Biochemist: The target is a DUF6950 domain-containing protein from Gammaproteobacteria: MKRKNDWPTELANFLLKTRKTPFKWGENDCCLFAANAILAMGGKDVAKDVRGHYTTAIGARRIMKSLGAANVVELLTQRLGEPDGKLMRGAIVAVESDGQQVAGVFYHKPWALTVNDGLQGMPHESVIASWSLS

The starting nanobody, numbered sequentially, is: QVKLEESGGGLVQAGGSLRLSCAASGSTDNLDDMGWFRQAPGKEREFVADIDLSDGSTYYADSVKGRFTIYRDNYKNTVYLQMNSLKPEDTAVYYCNALDIEDALRYWGQGTQVTVSS

In silico complex, binder last:
Amino acid sequence: MKRKNDWPTELANFLLKTRKTPFKWGENDCCLFAANAILAMGGKDVAKDVRGHYTTAIGARRIMKSLGAANVVELLTQRLGEPDGKLMRGAIVAVESDGQQVAGVFYHKPWALTVNDGLQGMPHESVIASWSLS
Amino acid sequence: QVKLEESGGGLVQAGGSLRLSCAASGSTDNLDDMGWFRQAPGKEREFVADIDLSDGSTYYADSVKGRFTIYRDNYKNTVYLQMNSLKPEDTAVYYCNALDIEDALRYWGQGTQVTVSS
């Protein structure tokens, strides 16, 4: 995957901005967060076809089902290829918390955008799949 | 409020070594990482290295891997950059940086000049 020359700085700036940005289905949500991180690092929009096409959690699940993905790991596998299990800065992660899968990005630790608490750092042991994209 | 105080810059011959220090003071409990950026004349500021303040994991720019080592004092909010095998291309102002993602804040030091002569 292509990244900007100063992608580590761009990723950090993205995390700072996301911390201040309200959660909004179809724009800034737990599924789009990973795609937005890839964009910030200079990659292409891996969620272009679904961005802005839903406004609720139910709408998001309906879209994921129509794409043939049963969970976040399957959706990310469709979009990014097979996970390689490598954890390094800029890797996309699937994390599990309270029986739910969410997409995230690794920056010294996993980060995920949550419905109730916004951007949160997650334990390393919560990672169930990762894509180094290097 | 966090304040970063840098030291250790100077003039050194190519092949030589320097150690930079950055001490963080103030409300430092929420800092996620500390690190170093540099800016050469006429160039953009670029990432050099950083260290996670919770678990000590590090990351380096490709241009400095194997030559530079970042580390911290476990009992202080002080981070060091050991720079070995210095090249004229390493000449820049080096800036300490600290990141607080929870509070959405980034802090910068004033910079310290490193000059590597041939």

How does it sit?

Structural biologist: All structures and binding effects here are inferred by computation, not observed. The binder's CDR3 lies along a target helix, with L99 against L16, I101 against L15 and nearby W111, and A104 against R19 and K20. Binder D33 and D50 meet target loop residues Y107 and R89, respectively.

Biochemist: What does S57E do in the binder's CDR2?

Structural biologist: It ranks about the same, so the start remains the running best. Serine has no stable target contact, and glutamate only grazes the target's M88 and R89.

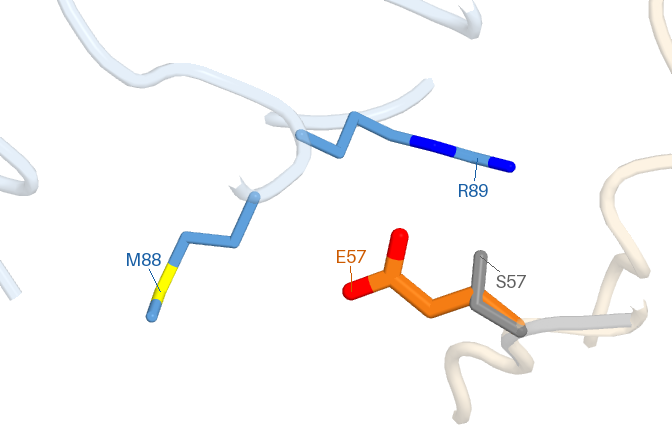
S57E near target M88 and R89, with the old binder overlaid on the new pose; old side chains are gray, new ones orange and target residues blue. Each close-up shows one of several predicted models, with close polar atoms joined by dashes; the text goes by what most predictions agree on, which may be fewer bonds.

Biochemist: And L99V in CDR3?

Structural biologist: This mutant ranks better and becomes the running best. Leucine rests on target L16 and Y107, valine on A12 and L16. Binder D32 now reaches Y107 and I101 reaches L16, so the shorter side chain may let its neighbors settle closer.

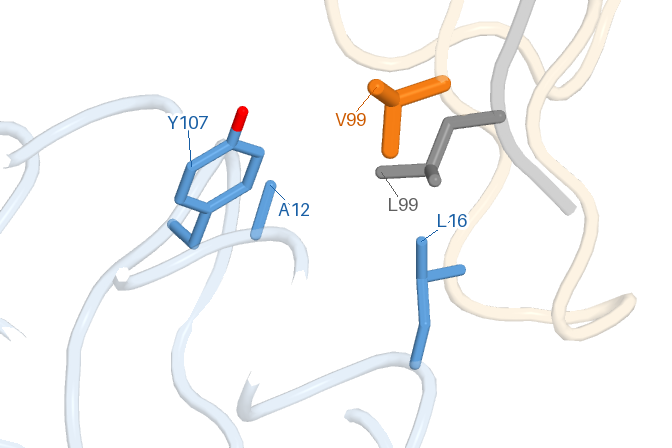
L99V with target A12, L16 and Y107.

Biochemist: What about I101V, also in CDR3?

Structural biologist: Predicted affinity is essentially unchanged, and isoleucine stays. Valine loses target L16 but keeps L15, Y107 and W111, apparently covering enough of this hydrophobic patch.

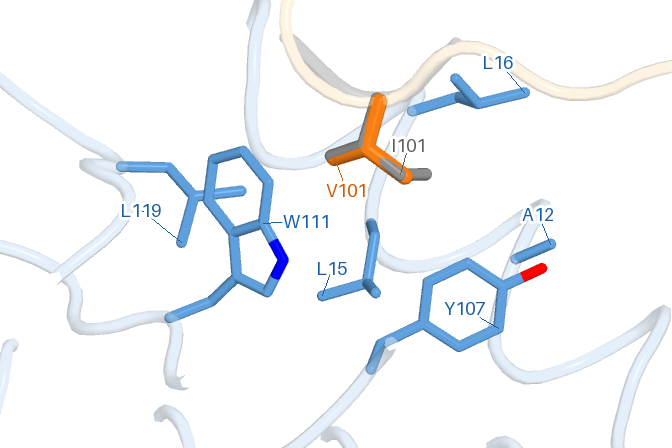
I101V with target L15, L16, Y107 and W111.

Biochemist: How do S54T and S57D in CDR2 fare with E102D in CDR3?

Structural biologist: Together they rank far worse and are dropped. Threonine loses serine's hydrogen bond to target H108, D57 gains a salt bridge to R89, and position 102 trades its salt bridge with R19 for one with K109. The losses may outweigh the new pairings, but no substitution is isolated.

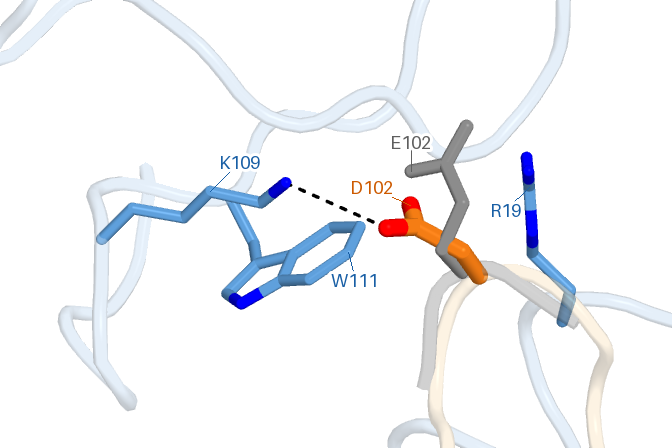
E102D with target R19, K109 and W111.

Biochemist: What happens with D33M, D50E and D100I, one in each CDR?

Structural biologist: Predicted affinity is far lower, and the running best stands. In that design, binder D33 and D50 both form salt bridges with target R89, D33 also hydrogen-bonds to Y107, and D100 skims L16. The mutant cannot be placed reliably, so lost polar contacts are only a possible explanation.

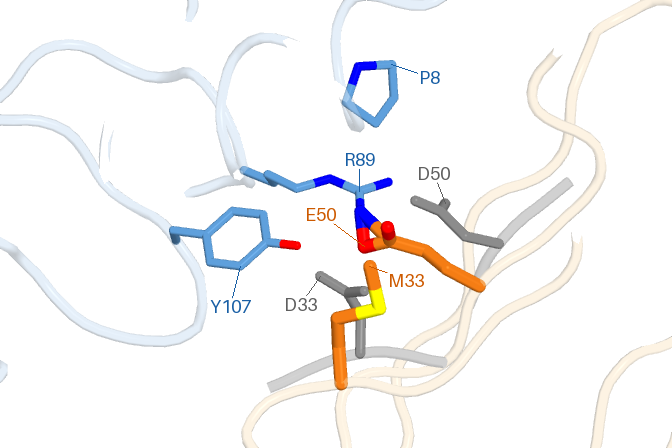
D50E and D33M with target P8, R89 and Y107.

Biochemist: And S54G with S57E, plus L105E in CDR3?

Structural biologist: The combination ranks better, and all three carry forward. E57 now hydrogen-bonds to the backbone of target R89, glycine gives up serine's bond to H108, and position 105 only brushes L16 either way. S57E alone makes no difference in the starting design, and the contacts don't settle which substitution helps here.

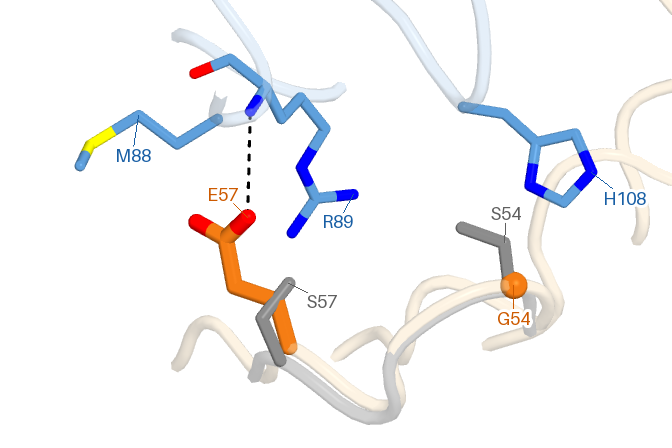
S54G and S57E with target M88, R89 and H108.

Biochemist: What does A104Y do in CDR3?

Structural biologist: It ranks far worse, so alanine stays. Tyrosine still lies against target R19 and K20 and adds a hydrogen bond to R19. However, the backbone hydrogen bonds from binder 104 to K20 and binder E102 to R19 disappear. The ring probably nudges the loop out of its close fit.

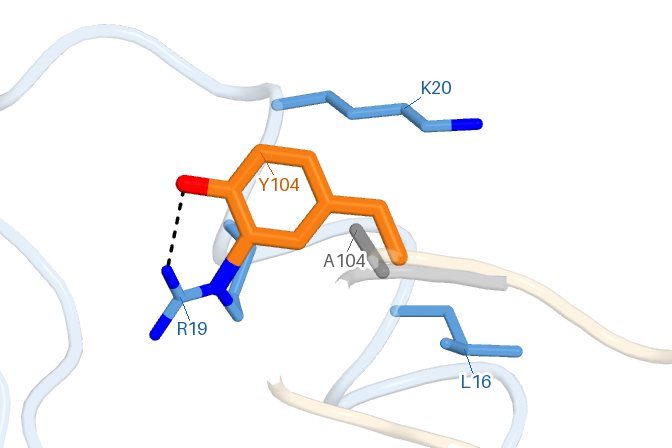
A104Y with target L16, R19 and K20.

Biochemist: Suppose D52E in CDR2 comes with E57S and I101L?

Structural biologist: The ranking holds about level, and none is kept. Where D52 grazes target H108, E52 forms a salt bridge with R89, while S57 loses glutamate's bond to that residue's backbone. L101 keeps isoleucine's hydrophobic partners and adds Y107 and a backbone bond to R19. Gains and losses may cancel.

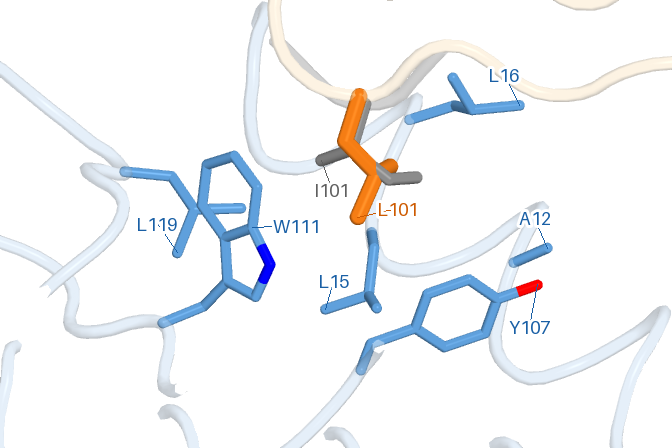
I101L with target L15, L16, Y107 and W111.

Biochemist: And D52E with Y59M in CDR2 and R106A in CDR3?

Structural biologist: That mutant has far lower predicted affinity and is set aside. E52 again pairs with target R89. Methionine still covers W7 and P8 but lacks tyrosine's hydrogen bond to the N5 backbone, and alanine loses arginine's bond to N13 and most contact with L16. Those losses are plausible causes, though neither is tested alone.

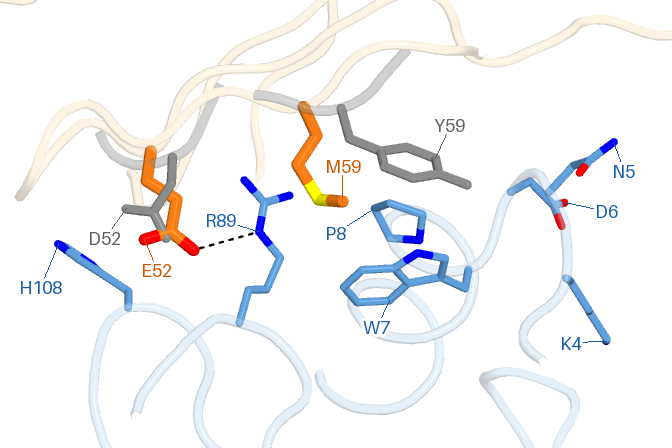
Y59M and D52E with target N5, W7, P8, R89 and H108.

Biochemist: What about D50S in CDR2?

Structural biologist: Predicted affinity is higher, making this the running best. The salt bridge to target R89 becomes a hydrogen bond, while binder D33 pairs with R89, D32 bonds to H108 and framework F47 meets D6. A small neutral residue may ease the crowding of acids around the arginine.

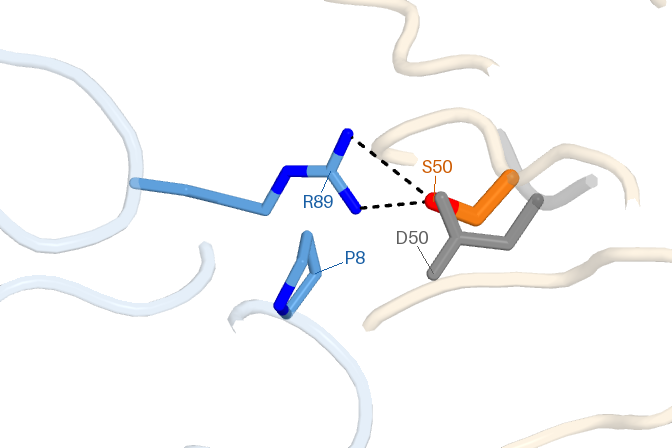
D50S with target P8 and R89.

Biochemist: How does D33N in CDR1 compare?

Structural biologist: It ranks far worse, and aspartate is retained. Asparagine keeps the hydrogen bond to target Y107 but loses the salt bridge to R89. Binder S50 and E57 also lose their hydrogen bonds to R89, although D52 gains a salt bridge there. Since the shape hardly changes, the charge at 33 probably organizes this cluster.

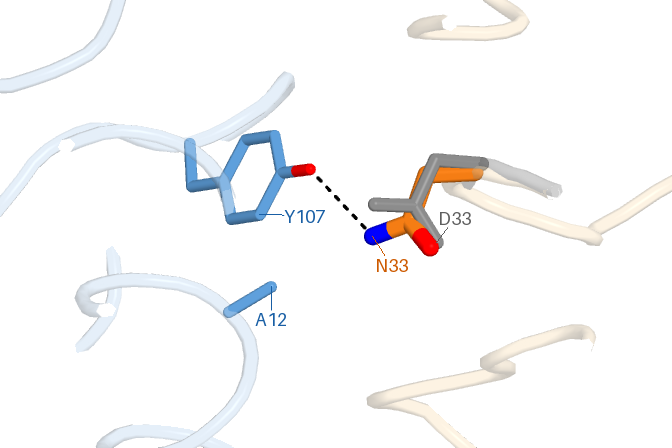
D33N with target A12 and Y107, the old binder overlaid on the new pose.

Biochemist: And D52Y?

Structural biologist: Predicted affinity is far lower, so D52 remains. In the running best it hydrogen-bonds to the backbone of target H108. Tyrosine instead leans on R89 and Y107, and binder D33 loses its salt bridge. The ring seems to intrude on the polar network.

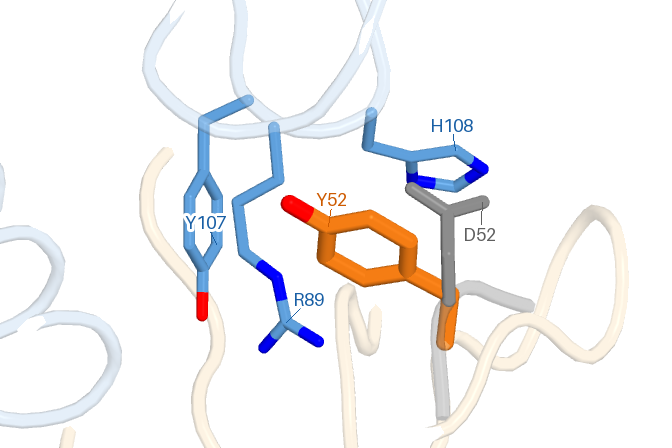
D52Y with target R89, Y107 and H108.

Biochemist: What comes of combining D52N, D100N and I101N?

Structural biologist: They rank far worse and are discarded. Beforehand, D52 holds target H108, D100 skims L16, and I101 nestles against L15, Y107 and W111. A polar amide probably suits that hydrophobic patch poorly, but with an uncertain pose and simultaneous substitutions, the cause stays open.

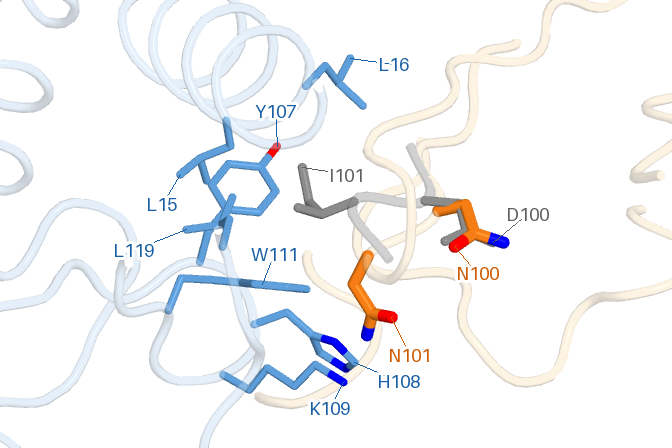
I101N and D100N with target L15, L16, Y107 and W111, the mutant overlaid on the earlier design's pose.

Biochemist: What is the effect of D32E in CDR1?

Structural biologist: This one ranks worse, leaving the running best in place. Both acids lie against target Y107 and H108, but glutamate's hydrogen bond to H108 comes from its backbone, and binder E57 loses its salt bridge to R89. The extra length may shift the neighboring loops.

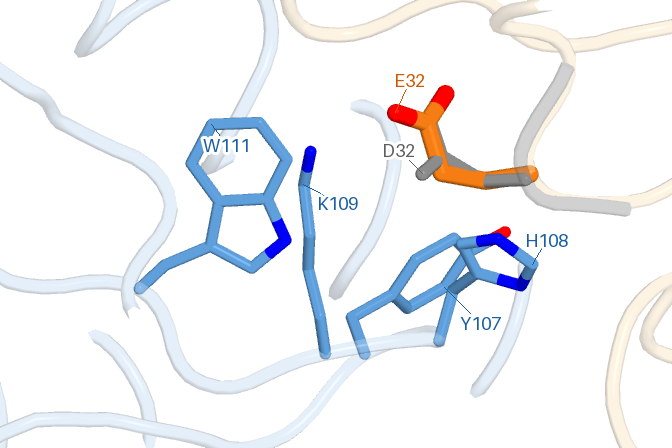
D32E with target Y107 and H108.

Biochemist: And I101W?

Structural biologist: Predicted affinity is far lower, and isoleucine stays. No dependable pose emerges to show what replaces its contacts with target L15, Y107 and W111. Valine is tolerated here, as is leucine in a combined mutant, so tryptophan is probably too bulky.

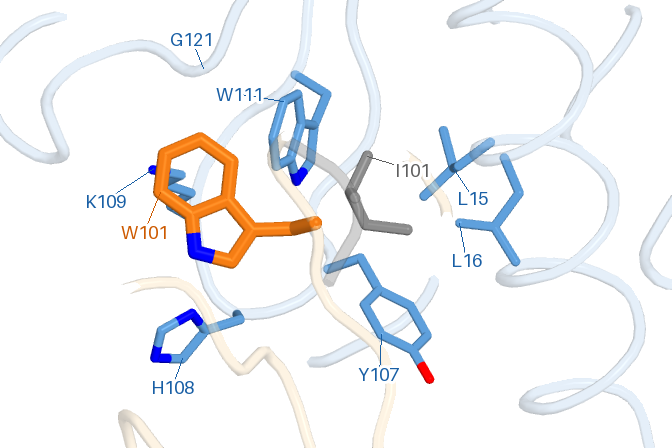
I101W with target L15, Y107 and W111, the mutant overlaid on the earlier design's pose.

Biochemist: Which design is best overall?

Structural biologist: The one carrying D50S, S54G, S57E, L99V and L105E. It ranks far better than the start, with a confidently predicted interface.

Its sequence is: QVKLEESGGGLVQAGGSLRLSCAASGSTDNLDDMGWFRQAPGKEREFVASIDLGDGETYYADSVKGRFTIYRDNYKNTVYLQMNSLKPEDTAVYYCNAVDIEDAERYWGQGTQVTVSS

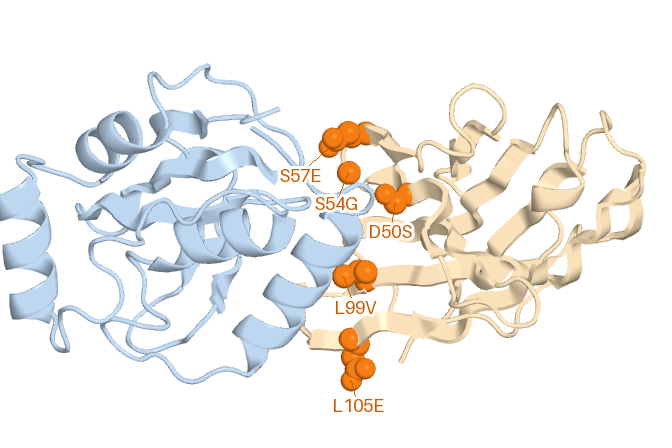
The final complex, with the target pale blue, the binder pale orange and side chains that differ from the start as orange spheres.

Biochemist: So what does this target want from a binder?

Structural biologist: The predictions favor a compact CDR3: valine at 99 against target A12, a modest aliphatic residue at 101 against L15, Y107 and W111, and alanine at 104 beside R19 and K20. Around target R89 they favor aspartate at 33 and serine at 50, with aspartates at 32 and 52 engaging H108.

Binder E57, Y59, E102 and R106 add hydrogen bonds to target R89, N5, R19 and N13, respectively, though their individual worth is less certain. The predictions argue against bulky aromatics at 52, 101 and 104, lengthening D32, or removing the charge at 33.